Substitutions in a minibinder designed against a MarR family regulator

The target was a DNA-binding MarR family transcriptional regulator from Hyphomicrobiales.

Target sequence: MENSDKPTLPFQSKAEWPFYWITRVSARYTFEMDRLLKQQGLDVSRWRVLSSLREHGNLSVSEIAEFCILKLNTTTKIVQRMAAEGLVKTRVSPSDARVTEVSLTEAGAEAGLKAAKTASRVFERTFTDISEDDLRRVNQVLEEIFERLA

Starting binder sequence: SEEEARSDFTLMLAEWEAEERVEMIVKVYANEPAAVRRAEIRKVGEELLFKYEDNLLPENIEKFKALIQSKIDAQ

The two are predicted to dock like this:
């Protein structure tokens, strides 16, 4: 910086903009995961649903949509297809008839576990030689940005 | 306008994502026929339009389609 009292503008090149890297990292991760998941008869959408249910247990369709960052209509269609494939089961909530609850079947739990192992291998490969301190700093900054965009 | 600014920002994000995914397709499918790479790029274009089009004005939808077509034509 030629003048330490003035902030550097983030737009002098696109590589200085965090959204440039956030977008490209997300795109590359999605590509790699989709390619590997295809070998397991899955795709990224099914993986995200399975992962949300593995982490949180039973969820409503609207909660799945929120966690997966998907439109509700899209999520409903994905869940319906996954139910037809035997990966999840659905039921009307006993406490609210307007709510559809979704849970993993045994086959869905097995598929989710296999996909999680694939995701772990991608993670390990991706973060080779990146320190735990750097990972924590990245997560802290990204979470703060996420909260400020709310 | 706010609507135009949202559309321009969304187009920028969509174009960055498309560039990265096309780059990966070209690398991973380098030894496949060009028709395979073209089909994969078209699929990416359709997927990204579905993801982003609610926040794109018609002019920017056409700009995005033109970018995808140029990537297809380059194969």

All structures and binding effects described here were predicted by computation, and none was measured in the laboratory.

Design 1 introduced Glu17Arg/Glu20Ala/Arg21Leu/Ile25Met into the binder's first helix. Its parent, the starting sequence, could not be placed reliably on the target, so the old residues had no assignable contacts. The variant was predicted to bind about as well as the parent. It too lacked a dependable pose and was set aside.

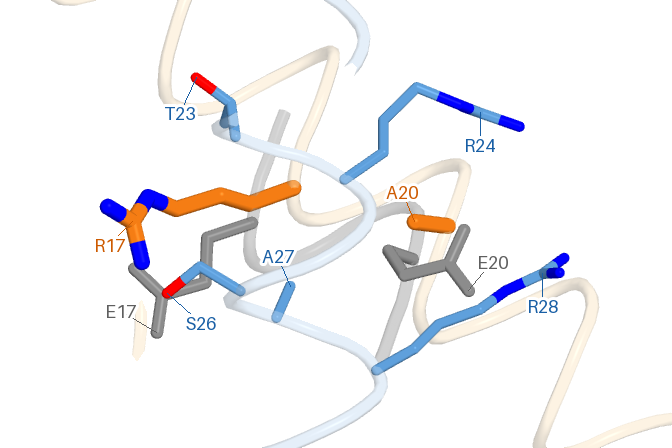
Glu20Ala and Glu17Arg near target Thr23, Arg24, Ser26, Ala27 and Arg28, with old side chains in gray, new ones in orange and target residues in blue. Here and below, any dashes link polar atoms that lie close in one sampled model; the description keeps to bonds found in a majority of the models.

Design 2 carried Phe50Tyr, adding a hydroxyl to a second-helix ring with no established contacts. The model estimated that binding was essentially unchanged. The pose remained uncertain, and the parent was retained.

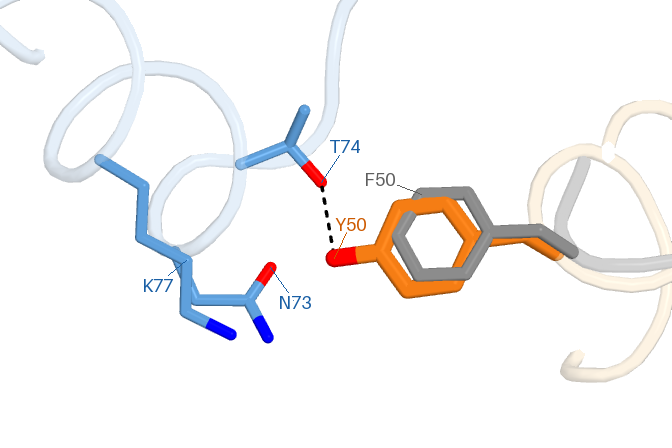
Phe50Tyr with target Asn73, Thr74 and Lys77.

Design 3 examined Glu20Arg, a charge reversal in the first helix of the still unplaced parent. Predicted binding was diminished. With neither sequence docked reliably, contacts could not explain the loss, and the substitution was dropped.

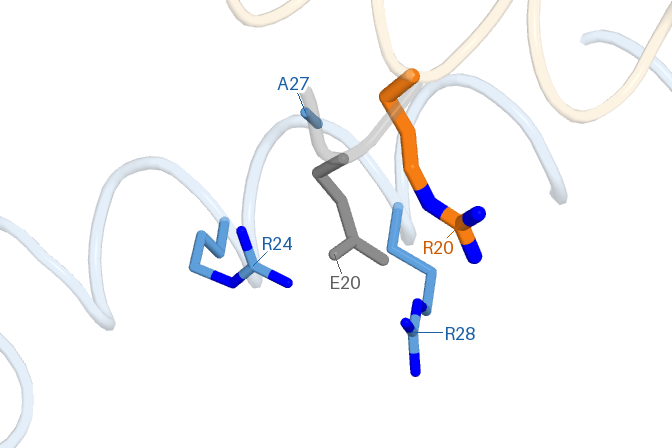
Glu20Arg with target Arg24, Ala27 and Arg28.

In design 4, Glu17Tyr replaced another first-helix acid with no known partner. The variant ranked above the parent in predicted binding and became the new parent. A defined pose appeared, with Tyr17 lying against target Thr23, Ser26 and Ala27 and hydrogen bonding to Thr30. These small helical residues probably offered a shallow surface suited to a flat ring with a polar tip.

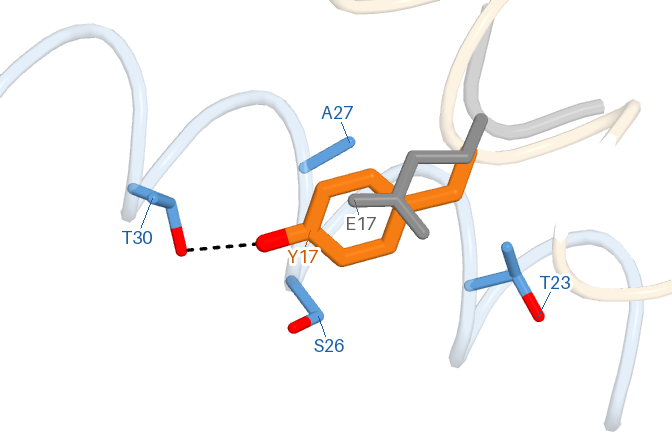
Glu17Tyr with target Thr23, Ser26, Ala27 and Thr30.

Design 5 combined Leu13Ala/Glu20Asp/Phe50Arg/Asp54Glu. In the parent, Leu13 grazed target Phe19 and Thr23, while Glu20 rested against target Arg24, Ala27 and Arg28 and formed salt bridges with both arginines. Phe50 contacted target Thr74, and the loop residue Asp54 paired with target Lys71. The variant was predicted to be the weaker binder and was discarded. Its pose became uncertain, perhaps because Asp20 fell short of the arginines or Arg50 was repelled near Lys71, but no substitution was isolated.

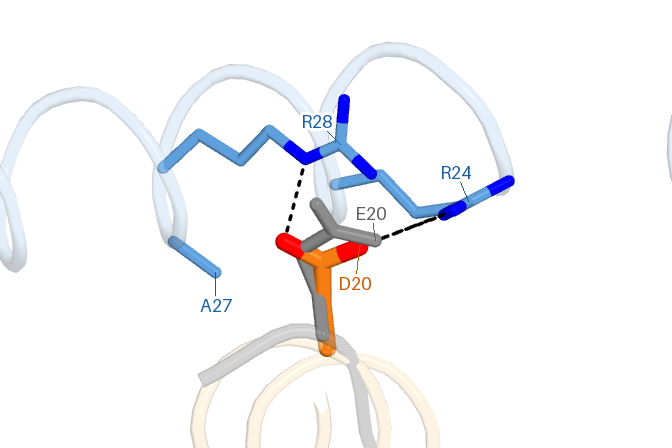
Glu20Asp with target Arg24, Ala27 and Arg28.

Design 6 carried Tyr17Arg, exchanging the ring that covered target Thr23, Ser26 and Ala27 and bonded to Thr30. The model estimated a large loss of binding, and Tyr17 was kept. No reliable pose survived. A flexible cation probably could not reproduce the ring's packing on an already arginine-rich target helix.

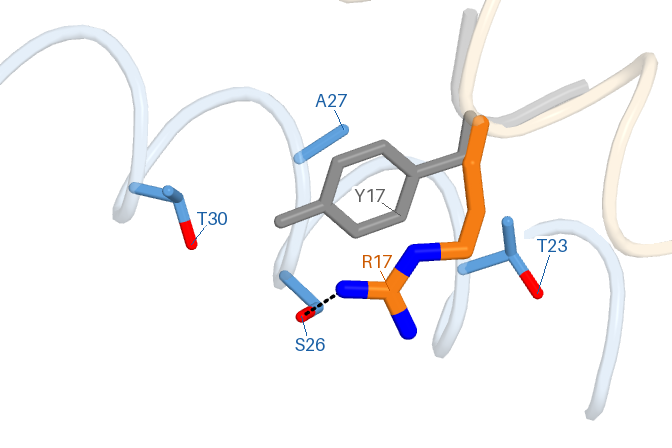
Tyr17Arg with target Thr23, Ser26, Ala27 and Thr30.

Design 7 examined Phe9His/Leu13Arg/Glu20Ala/Glu40Arg. Phe9 had leaned on target Phe19, Leu13 had brushed Phe19 and Thr23, and Glu20 and Glu40 had formed salt bridges, the former with target Arg24 and Arg28 and the latter with Lys38. Predicted binding was greatly diminished, so the parent stood. The variant could not be docked with confidence. Removing two acids and adding two arginines probably worked against this basic surface, although the individual effects were unresolved.

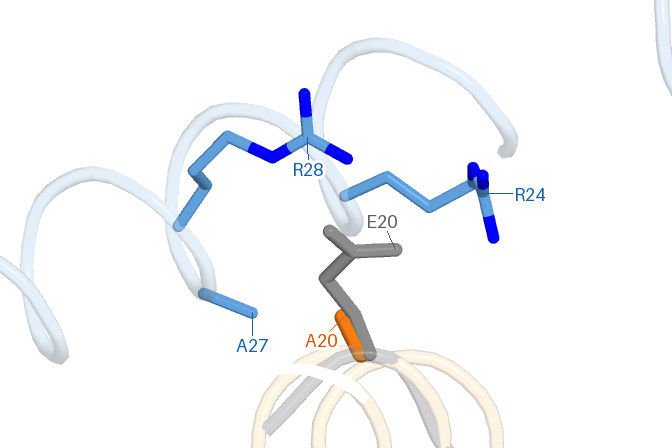
Glu20Ala with target Arg24, Ala27 and Arg28, the variant laid onto the earlier design's pose.

In design 8, Phe50Asp replaced the second-helix ring that touched target Thr74. The prediction placed the variant ahead of the parent, and it was carried forward. Asp50 made only glancing contact with target Lys71 and Thr74. An acid may have suited the nearby lysine, but such sparse contacts did not fully explain the gain.

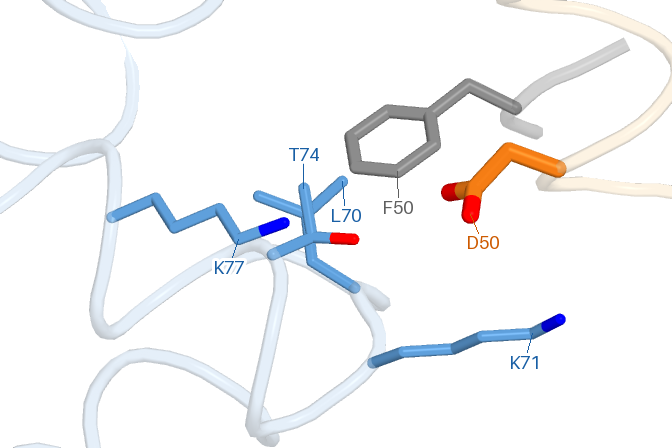
Phe50Asp with target Leu70, Lys71, Thr74 and Lys77.

Design 9 carried Arg21Phe, at a first-helix position that lay against target Ala27 and Phe31. This variant was predicted to be a much weaker binder than the parent and was not kept. It had no dependable pose. The contacts gave no clear reason, since these nonpolar neighbors might have been expected to accommodate a ring.

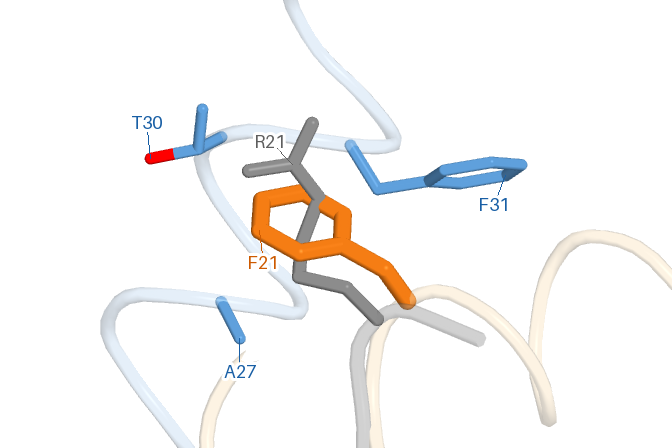
Arg21Phe with target Ala27, Thr30 and Phe31.

In design 10, Glu40Asp shortened a second-helix acid that paired with target Lys38 but also sat near the like-charged target Asp34. The model estimated that binding improved, making this the parent. Asp40 kept the salt bridge without approaching Asp34, which probably relieved repulsion. Elsewhere, binder Tyr29 gained contact with target Phe31, binder Lys43 no longer sat close to target Lys38, and binder Met24 lost contact with target Arg28.

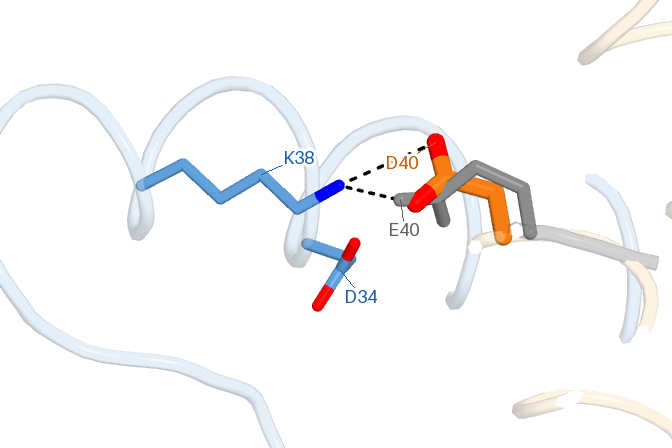
Glu40Asp with target Asp34 and Lys38.

Design 11 examined Tyr17Trp, enlarging the ring that lay on target Thr23, Ser26 and Ala27 and bonded to Thr30. Predicted binding was reduced, and tyrosine stayed. Trp17 contacted Thr23, Ala27 and Thr30, with its hydrogen bond going to Ser26 instead. Binder Met24 regained target Arg28, but the salt bridge from Asp40 to target Lys38 disappeared, suggesting that the bulkier ring shifted the binder.

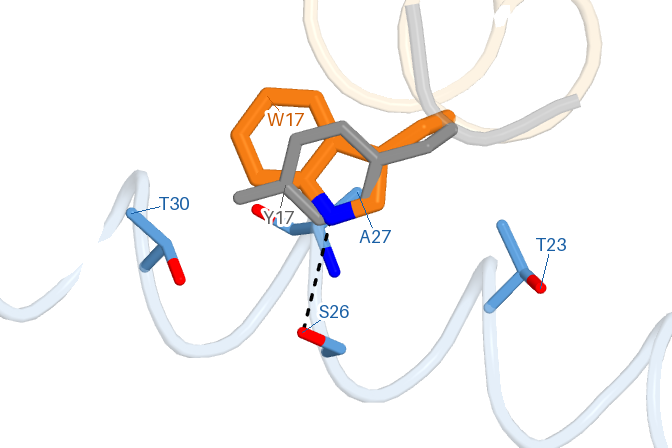
Tyr17Trp with target Thr23, Ser26, Ala27 and Thr30.

In design 12, Asp40Asn neutralized the partner of target Lys38. The variant fell far below the parent in predicted binding and was dropped. Asn40 scarcely reached the lysine. Because the two side chains are similar in size, the loss most likely reflected the missing charge.

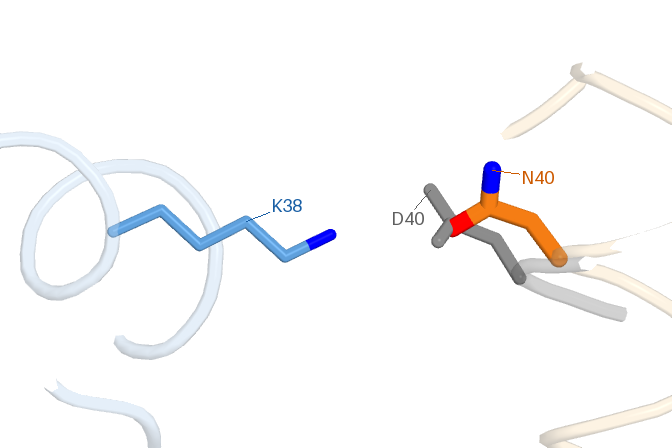
Asp40Asn with target Lys38.

Design 13 combined Arg6Leu/Thr10Ile/Arg21Phe/Val28Tyr in the first helix. Arg6 and Thr10 had no consistent target contacts, Arg21 lay against target Ala27, Thr30 and Phe31, and Val28 touched Phe31. The variant was predicted to be the stronger binder and became the parent. Leu6 and Ile10 also made no consistent contacts, Phe21 kept the arginine's neighbors, Tyr28 reached target Phe31 and Arg35, and binder Met24 again touched target Arg28. Aromatic packing around Phe31 may have helped, but no single substitution could be credited. Arg21Phe alone had fared badly in an earlier parent, so its effect apparently depended on the surrounding sequence.

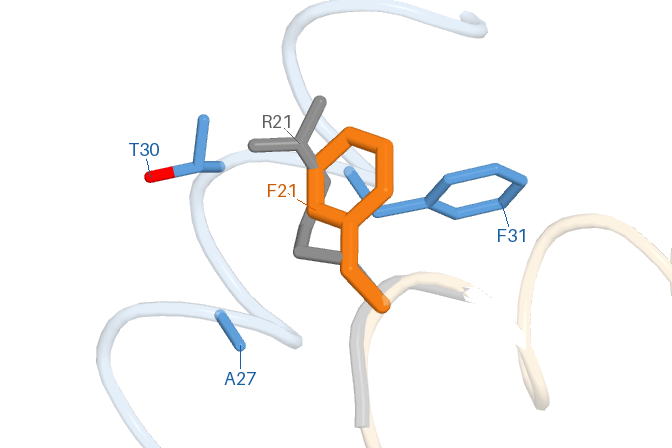
Arg21Phe with target Ala27, Thr30 and Phe31.

Design 14 carried Phe9Gly, removing a first-helix side chain that rested on target Trp17 and Phe19. The model estimated little change in binding, and the parent was retained. Gly9 made no lasting contact, suggesting that packing at this edge of the interface was dispensable.

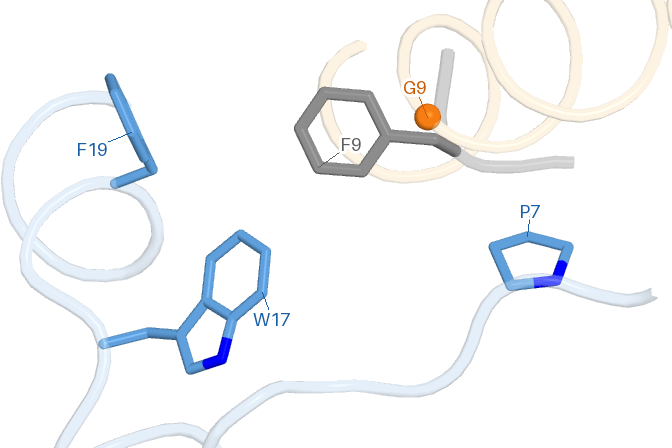
Phe9Gly with target Pro7, Trp17 and Phe19.

Design 15 examined Trp16Phe, at a first-helix residue spanning target Trp17, Phe19, Tyr20 and Thr23. Predicted binding was diminished, so Trp16 was kept. Phe16 touched only target Lys14 and Tyr20, although binder Leu13 gained contact with target Thr23. The smaller ring probably could not cover the aromatic cluster as the indole had.

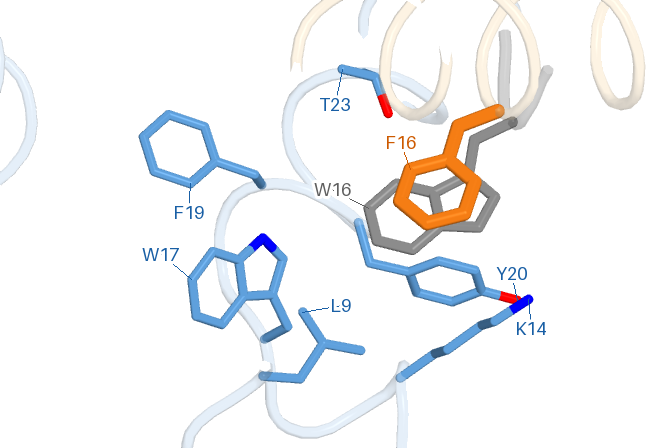
Trp16Phe with target Leu9, Lys14, Trp17, Phe19, Tyr20 and Thr23.

Design 16 combined Phe9Met/Glu20Lys/Ile25Arg/Asp40Glu. Phe9 had contacted target Trp17 and Phe19, Glu20 had bridged target Arg24 and Arg28, Ile25 had touched target Phe31, and Asp40 had paired with target Lys38. The variant ranked far below the parent in predicted binding and was discarded. No reliable pose remained. Lys20 facing two arginines was a plausible cause, but a charge beside Phe31 and the longer acid at position 40 could also have contributed.

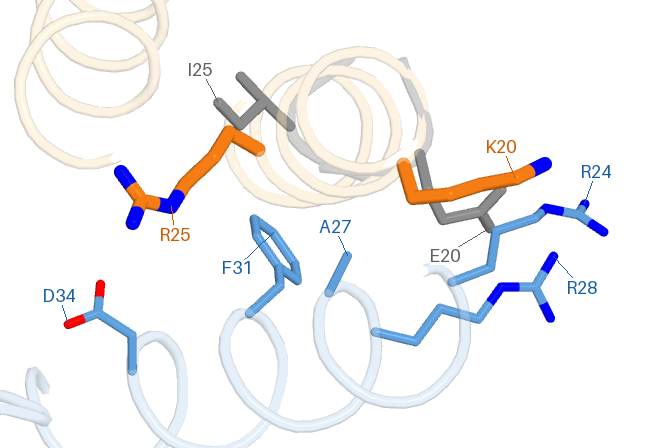
Glu20Lys and Ile25Arg with target Arg24, Ala27, Arg28, Phe31 and Asp34, the variant laid onto the earlier design's pose.

The best design overall was design 13, which carried Arg6Leu/Thr10Ile/Glu17Tyr/Arg21Phe/Val28Tyr/Glu40Asp/Phe50Asp relative to the start. It was predicted to bind far better than the starting sequence, with a confidently modelled interface.

Final binder sequence: SEEEALSDFILMLAEWYAEEFVEMIVKYYANEPAAVRRADIRKVGEELLDKYEDNLLPENIEKFKALIQSKIDAQ

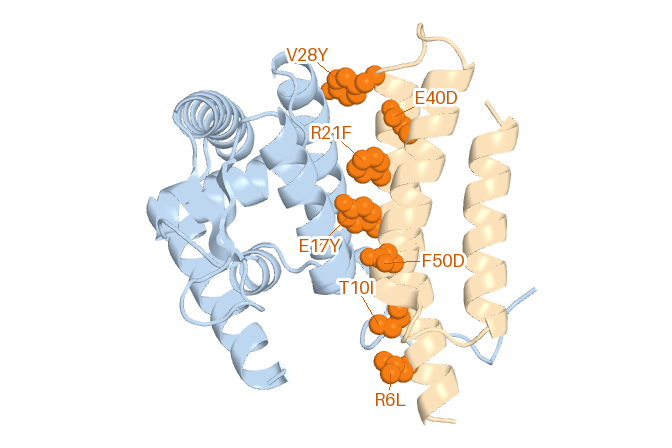
The final complex, with the target in pale blue, the binder in pale orange and side chains that differ from the start as orange spheres.

Overall, the predictions favored a binder whose first helix laid aromatic and other nonpolar side chains along the target surface from Trp17 to Arg35. Binder position 16 preferred tryptophan to phenylalanine against the target's aromatic cluster, and position 17 preferred tyrosine, hydrogen bonded to target Thr30. Binder Phe21, Met24, Ile25, Tyr28 and Tyr29 surrounded target Phe31, although their separate contributions were not established and Phe21 was tolerated only in combination. The ring at binder position 9 appeared optional.

The predictions also favored acids near the target's basic residues: Glu20 against target Arg24 and Arg28, the short Asp40 against target Lys38 and clear of Asp34, and Asp50, whose backbone hydrogen bonded to target Lys71 in the final model. They argued against positive charge at binder positions 17 and 20, a bulkier ring at 17, a smaller ring at 16, and a neutral or longer side chain at 40.